# Antibody Fv variants against a DUF3828 domain-containing protein

The target was a DUF3828 domain-containing protein from Flavobacteriales: MKPFKYISVILILLSISSCVNQQKKDEDQIKNTVRAYWKAVKNNDLQAYNNLIYESQNYPGVTASELNFLYKHYDIVNPKESLLKNIKIKDTTVMFAENKQKYVQYTIVKKNDPDNLKKDLIITLMFYKPIGFNKINNPVILENHIGWDKD

The starting Fv, with each chain numbered sequentially, was: VH: QVQLQQSGPRLVRPSQTLSLTCAISGDSISSSSIAWSWIRQSPSRGLEWLGRTFPLFPGVNDYAVSVKSRITVNPDTSRNQFTLQLNSVTPEDTALYYCARTNFIKLPQGSYFDYWGQGTLVTVSS VL: QSALTQPASVSGSPGQSITISCTGTSSNIGGGGYVSWYQQHPDKAPKVLLYENSKRASGVSSRFSGSKSGNTASLTISGLQAEDQADYHCSSSVGRKAPVFGGGTKLTVL

This is the structural model for those sequences.
């Protein structure tokens, strides 16, 4: 009775520890992917950029345009050093298939816009466990990019 | 205002190449987040997107699967225009062809066509 | 065989409201695809009315409104006028994919 009870408690504790370790590994992989993404943007590296985004190679034209927009505006859109050290990962509130998605999001406040042609730029990197956290789920989302091309 | 003006032959024989030109005024063809598309319309298929070019990246275009073996879209930034070439045409390629400016809601997603050319009816027959 | 299903025709009287449906699948509208709507008068090019499901293009009357629920998007025209007589096309785009179109709806104003 007592030895059997302790074995069950140990198995439960080992299961909890394994789950916490896997969650940390998953989050670390997302953070590594986010850092690699911004490195690809900084270097204008289309091959690295394509390799980070799930199935982007099926539409190479718009993917190249996406990277060029980010590269053109890199001094403004890049996350600050503190944001790259302390990447915050959020969960969506809705299910996608049988899994929630995870995301990392950056908001860039518009400045020097006297004609009011811009809105705050929002960049969202989506992650979906079944495709692997070494890939960003297609698409990368550049919300409100309209007006930023007129610089 | 932005205007798209189309030109090109209206009659093409089977097996030949359909070629159309779209000239742009009131805007520059060059942009990193704007694409320029060709769309056709027929009674049997309705509106059908064919392909798009991002002129800053010539040779890196997106094409519809149904035509990608036969289509080329070429930007010409010096003349502020872009062209459609569709090879080996058949009577099934008879349609009203439009060029259009393609915008994106949240690049790369949510494409829509905010300015259209006047249309060119191209007939493919012998 | 259009990727999106629209009624072939709808009709209404001046002053009434009408709704045009656009039904897709989980591969487009139901998969988070954005919907746009185009008005096409006879012998004219399409003109964008709505984008991002419900946002009106510049200069488009507030009589035109849009919504999306599940696999179905809707265009509603209130206060119907003679000049609203046209063909209406829906389109949906998801991810990097190019947009797909509905078969079009002919609106007759009686």
């Amino acid at each position: 009775m007592k030895p059997f009870k302790y074995i069950s408690v140990i198995l439960i504790l080992l299961s909890i520890s394994s789950c916490v370790n896997q969650q940390k590994k998953d989050e670390d992989q997302i953070k590594n992917t986010v850092r690699a993404y911004w490195k690809a943007v900084k270097n204008n590296d289309l091959q690295a950029y394509n390799n980070l985004i799930y199935e982007s190679q099926n539409y190479p034209g718009v993917t190249a345009s996406e990277l060029n927009f980010l590269y053109k505006h890199y001094d403004i859109v890049n996350p600050k050093e503190s944001l790259l050290k302390n990447i915050k990962i959020k969960d969506t509130t809705v299910m996608f298939a049988e899994n929630k998605q995870k995301y990392v999001q950056y908001t860039i406040v518009k400045k020097n816009d006297p004609d009011n042609l811009k809105k705050d730029l929002i960049i969202t990197l989506m992650f979906y466990k079944p495709i692997g956290f070494n890939k960003i789920n297609n698409p990368v989302i550049l919300e409100n990019h309209i007006g930023w091309d007129k610089d | 205002q932005v205007q798209l003006q189309q030109s090109g032959p209206r009659l093409v024989r089977p097996s030949q190449t359909l070629s159309l030109t779209c000239a742009i005024s009131g805007d520059s063809i060059s942009s990193s987040s704007i694409a320029w598309s060709w769309i056709r319309q027929s009674p049997s298929r309705g509106l059908e997107w064919l392909g798009r070019t991002f002129p800053l990246f010539p040779g890196v275009n997106d094409y519809a699967v149904s035509v990608k073996s036969r289509i080329t879209v070429n930007p010409d930034t010096s003349r502020n225009q872009f062209t459609l070439q569709l090879n080996s045409v058949t009577p099934e390629d008879t349609a009203l062809y439009y060029c259009a400016r393609t915008n994106f809601i949240k690049l790369p997603q949510g494409s829509y066509f905010d300015y259209w050319g006047q249309g060119t009816l191209v007939t493919v027959s012998s | 065989q259009s990727a999106l299903t629209q009624p072939a025709s709808v009709s209404g009287s001046p002053g009434q409201s009408i709704t045009i449906s656009c039904t897709g699948t989980s591969s487009n509208i139901g998969g988070g695809g954005y919907v746009s709507w185009y008005q096409q008068h006879p012998d004219k090019a399409p003109k964008v009315l709505l984008y991002e499901n419900s946002k009106r293009a510049s200069g488009v009357s507030s009589r035109f409104s849009g919504s999306k629920s599940g696999n179905t998007a809707s265009l509603t025209i209130s206060g119907l006028q003679a000049e609203d007589q046209a063909d209406y096309h829906c389109s949906s785009s998801v991810g990097r994919k190019a947009p797909v179109f509905g078969g079009g709806t002919k609106l007759t104003v009686l």

All structures and binding outcomes were computed from models of the complex, not measured.

1. The first substitution was H:P108F, in CDR-H3 (H: and L: mark the Fv's heavy and light chains; target residues have no prefix). The proline lay against V62, E66 and P139. The variant was predicted to bind more tightly and became the parent. Phenylalanine exchanged P139 for S65 on the target helix, and H:L107 gained F69, although several other contacts were lost. Relief from proline's backbone constraint may have mattered more than the ring itself.

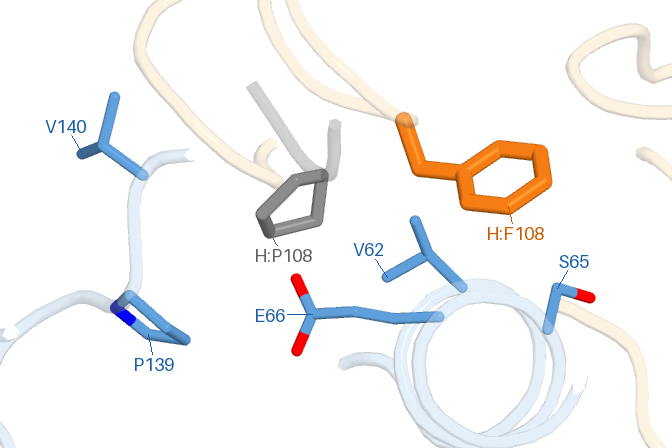
H:P108F beside V62, S65, E66 and P139, with the old side chain gray, the new one orange and target residues blue. Each close-up shows one of several predicted models, with close polar atoms joined by dashes; the text follows the consensus of the predictions, so the two can differ.

2. H:F57R replaced a CDR-H2 phenylalanine that rested on A64, S65 and N68 of that helix. Predicted binding was about the same, so the parent stayed. Arginine kept A64 and N68 but lost S65; its long aliphatic stem probably stood in for part of the ring.

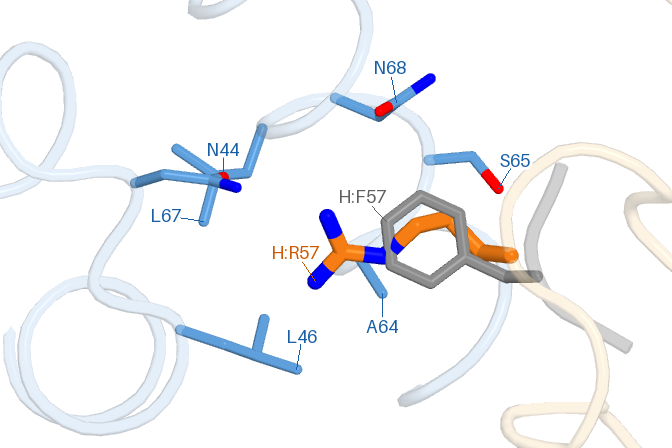
H:F57R with target residues A64, S65 and N68.

3. In CDR-H3, H:K106M changed a lysine that touched the strand residues V140 and L142. The variant was level with the parent in silico and was set aside. Methionine met I141 and E143 instead, suggesting that a long side chain could lie here with or without a positive charge.

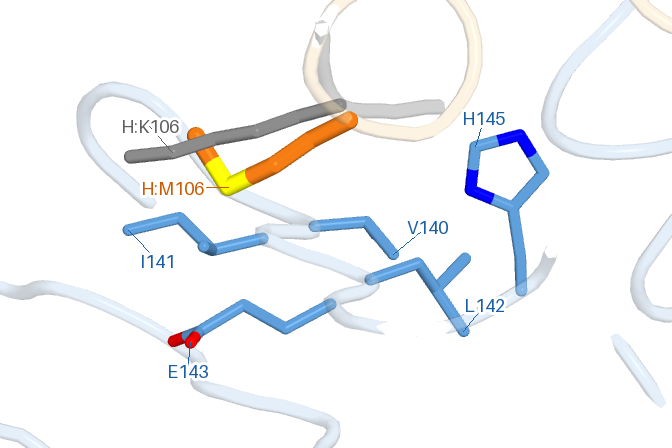
H:K106M alongside target residues V140 to E143.

4. H:S33L altered a CDR-H1 serine that hydrogen-bonded to D149. This variant was expected to be a stronger binder and was carried forward. Leucine gave up that bond but nestled against F69, H145 and D149, while neighboring H:S32 picked up a hydrogen bond to D149. The larger, nonpolar side chain probably buried surface between the target's helix and loop that serine could not reach.

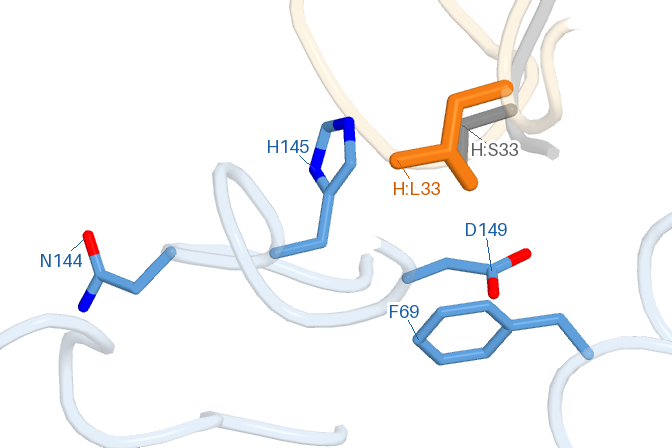
H:S33L near target residues F69, H145 and D149.

5. H:F108W enlarged the CDR-H3 ring that contacted V62, S65 and E66. It underperformed the parent in silico, and phenylalanine was retained. Tryptophan reached the same three residues; elsewhere, H:L56 gained contact with N68 and H:S32 lost its bond to D149. The extra bulk found no new partner and may have nudged the Fv into a less favorable fit.

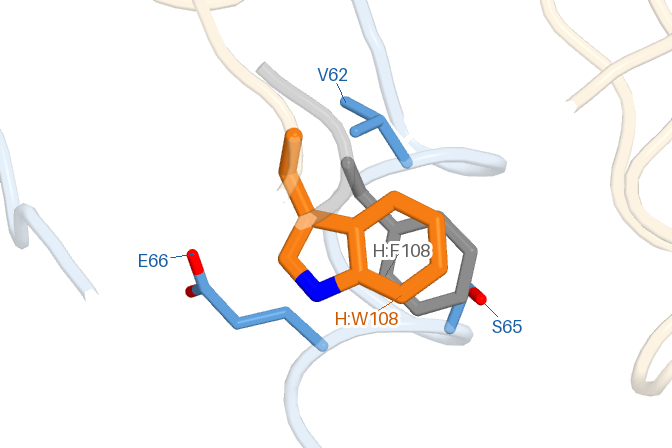
H:F108W against target residues V62, S65 and E66.

6. L:K97A shortened a CDR-L3 lysine that leaned on Y59, in a target loop. The prediction hardly moved, and the substitution was not kept. Alanine still touched Y59, which suggested that the contact needed only the part of the residue nearest the backbone.

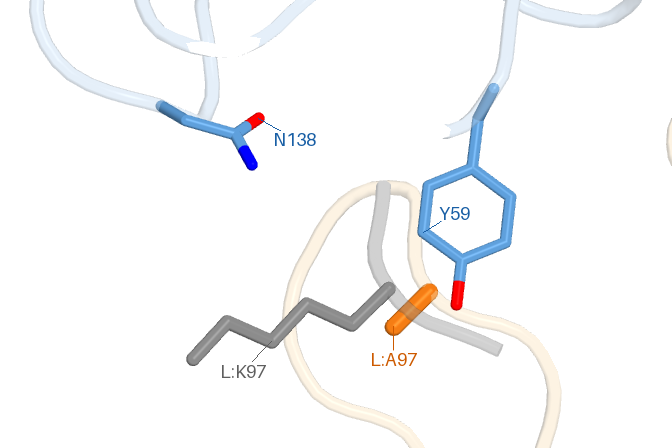
L:K97A with target residues Y59 and N138.

7. H:F57V put a small, branched side chain in place of the CDR-H2 ring lying over A64, S65 and N68. Superior by the score, this variant became the parent. Valine had the same three partners, so the contacts alone did not explain the gain. A compact residue may have sat more comfortably against the helix than either phenylalanine or arginine.

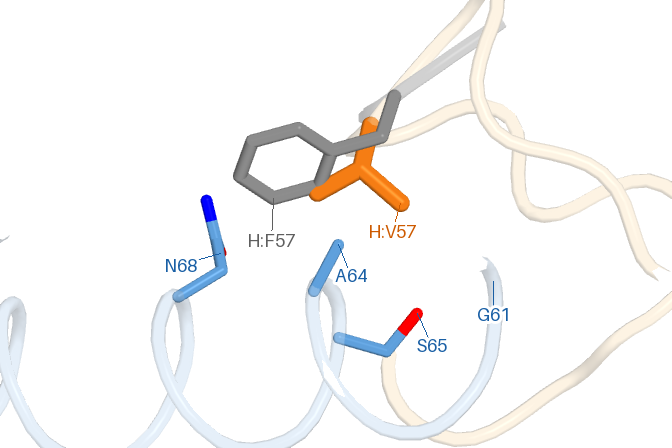
H:F57V beside target residues G61, A64, S65 and N68.

8. Next door in CDR-H2, H:L56H replaced a leucine that only grazed N68. The variant was expected to bind about as well as the parent, which remained in place. Histidine made just glancing contact with S65 and N68, and H:V60 lost A64. The position was probably too peripheral for added polarity to matter much.

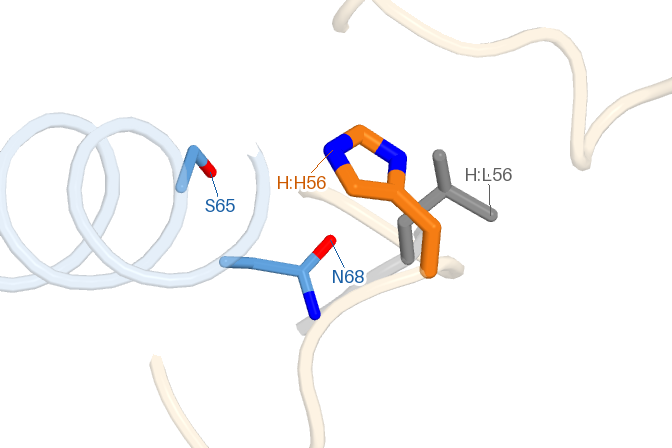
H:L56H near target residues S65 and N68.

9. H:Q109H exchanged a CDR-H3 glutamine that hydrogen-bonded to E66. By the score it was a near tie, and glutamine stayed. Histidine preserved the E66 bond, contacted P139 and V140, and hydrogen-bonded to the V140 backbone. However, H:S32 lost both its bond and its packing with D149, so gains at one loop may have been offset at another.

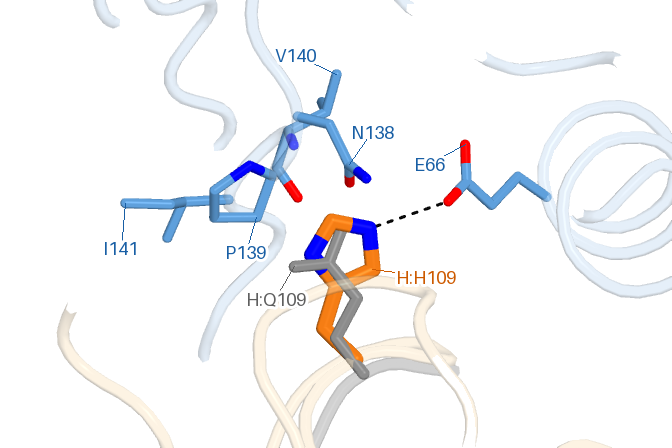
H:Q109H among target residues E66, P139 and V140.

10. H:V60M lengthened a CDR-H2 valine that sat against P60, G61 and A64. No appreciable change in binding was predicted, and the parent was kept. Methionine held P60 and A64 but not G61. Either nonpolar residue apparently could cover this patch, with nothing gained from extra length.

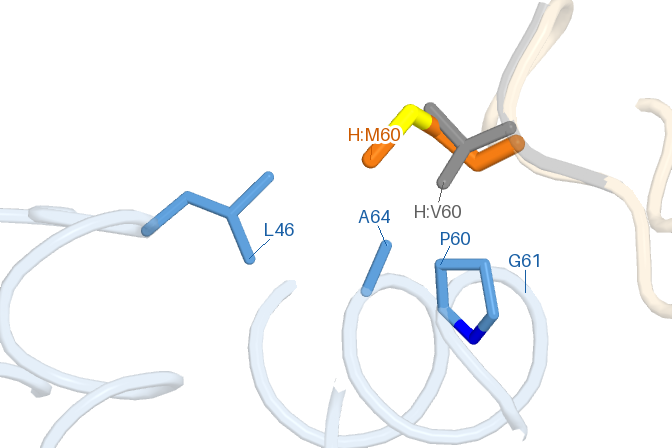
H:V60M with target residues P60, G61 and A64.

11. In CDR-L3, L:A98V changed an alanine whose backbone hydrogen-bonded to Y59. The variant performed much like the parent in silico and was not adopted. Valine lay against Y59 without that bond, plausibly trading a polar contact for a nonpolar one of similar worth.

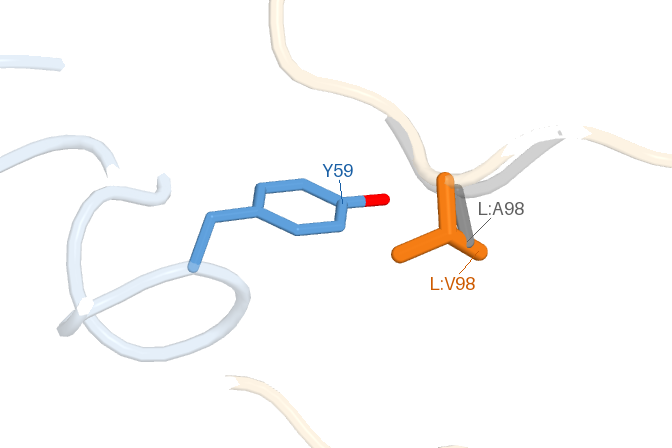
L:A98V next to target residue Y59.

12. H:R52L removed the charge of a CDR-H2 arginine that only brushed Y59 and V62. The variant was predicted to bind more weakly and was dropped. Leucine had no consistent target contact, H:V60 gained a backbone hydrogen bond with G61, and H:S32 let go of D149. Arginine's own contacts were too slight to explain the result; it may have supported the surrounding loops or complemented nearby negative charge.

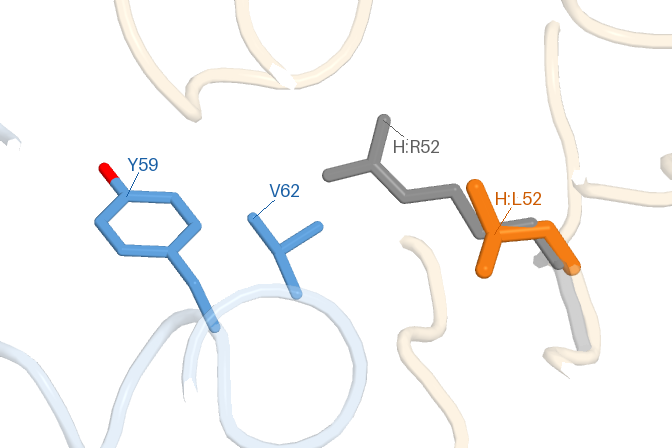
H:R52L with target residues Y59 and V62.

13. H:F108S swapped the CDR-H3 ring, which in this parent touched S65 and E66, for a small polar side chain. Expected binding was essentially unchanged, so phenylalanine remained. Serine contacted and hydrogen-bonded to E66, while H:F104 gained V62 and H:L107 gained E66. Meanwhile, D149 lost its bond to H:S32 and its contact with H:L33. The new bond and the neighbors' packing probably compensated for the ring, consistent with the earlier gain coming partly from removing proline.

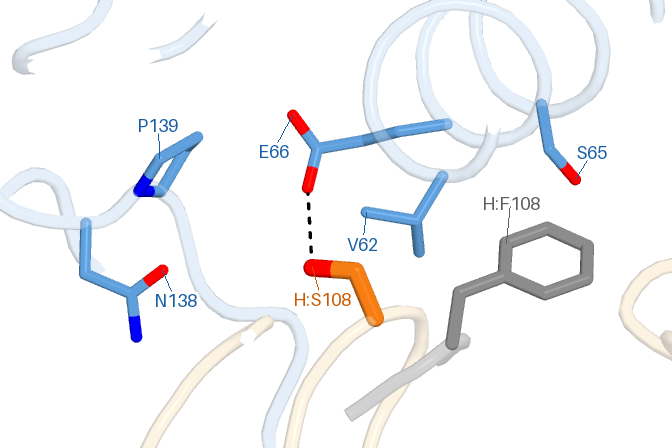
H:F108S beside target residues V62, S65 and E66.

14. H:K106R conserved the charge of the CDR-H3 lysine, which now rested on L142. The variant was comparable to the parent by the score and was left behind. Arginine also touched just L142. As with methionine, the chemistry at the tip of this long side chain seemed to matter little.

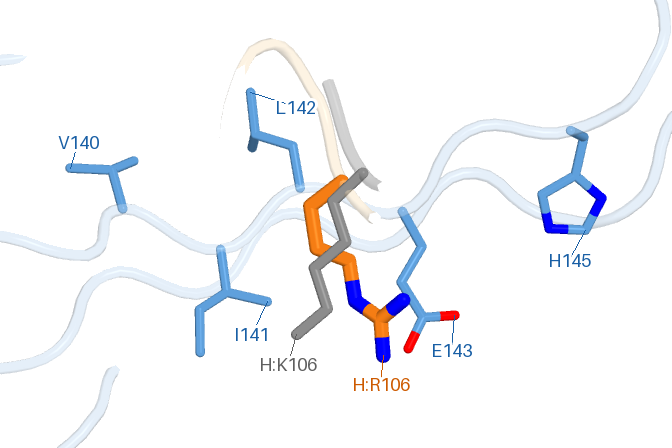
H:K106R alongside target residues V140 to E143 and H145.

15. H:F54E introduced an acid in place of the CDR-H2 phenylalanine covering G61, V62 and S65. It was expected to be a far weaker binder, and the parent stood. Glutamate scarcely reached those residues, and the bond from H:S32 to D149 disappeared. Glycine leaves a helix surface open for a flat ring to lie on, so the substitution likely removed close packing while placing a charge where shedding water was costly.

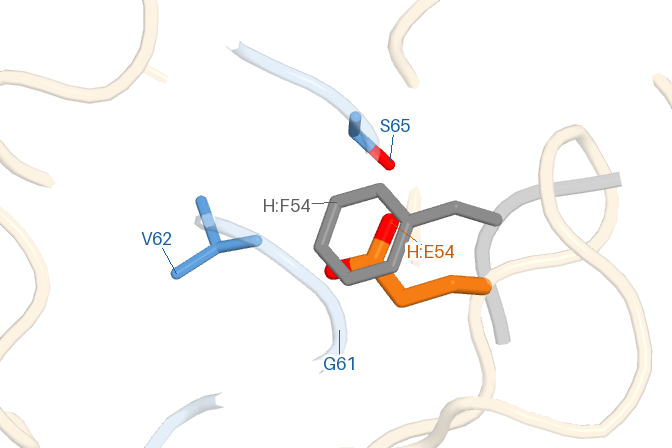
H:F54E facing target residues G61, V62 and S65.

The best design overall was H:S33L/H:F57V/H:P108F: VH: QVQLQQSGPRLVRPSQTLSLTCAISGDSISSSLIAWSWIRQSPSRGLEWLGRTFPLVPGVNDYAVSVKSRITVNPDTSRNQFTLQLNSVTPEDTALYYCARTNFIKLFQGSYFDYWGQGTLVTVSS VL: QSALTQPASVSGSPGQSITISCTGTSSNIGGGGYVSWYQQHPDKAPKVLLYENSKRASGVSSRFSGSKSGNTASLTISGLQAEDQADYHCSSSVGRKAPVFGGGTKLTVL

It was predicted to bind far more tightly than the starting Fv, with moderate confidence in the modelled interface.

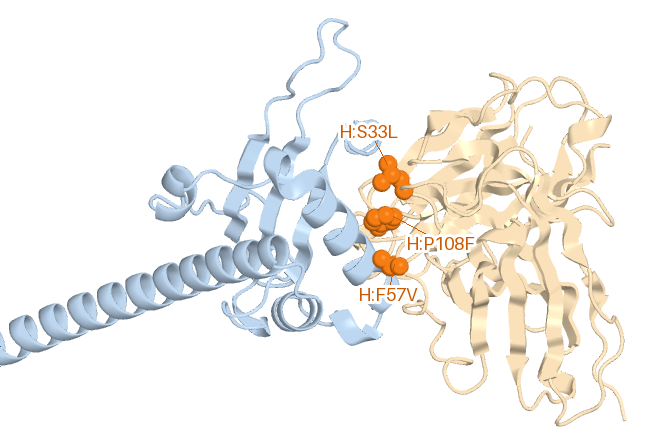
The whole final complex, with the target pale blue, the Fv pale orange and the side chains of H:S33L/H:F57V/H:P108F as orange spheres.

The predictions favored nonpolar side chains of well-matched size along the target helix from P60 to F69. These were an aromatic ring at H:54 over G61, V62 and S65, a compact valine at H:57, and a leucine at H:33 spanning F69 and the loop residues H145, I146 and D149. H:108 accepted phenylalanine or serine, H:60 valine or methionine, and H:109 glutamine or histidine as a hydrogen-bond partner for E66. H:56, H:106, L:97 and L:98 were indifferent to the substitutions tried.

Other contacts in the final model came from positions that were never varied, so their importance was untested. Framework residue H:D62 hydrogen-bonded to the backbone of G61 and V62, L:R96 formed a salt bridge with E66, and H:L107 lay against F69, I141 and H145 while pairing its backbone with I141. H:S32 bonded to D149, although that bond was lost in neutral and inferior variants alike.

For this target, the predictions favored keeping that network and the arginine at H:52, while avoiding proline or tryptophan at H:108, a bulky residue at H:57 and, above all, glutamate in place of the ring at H:54.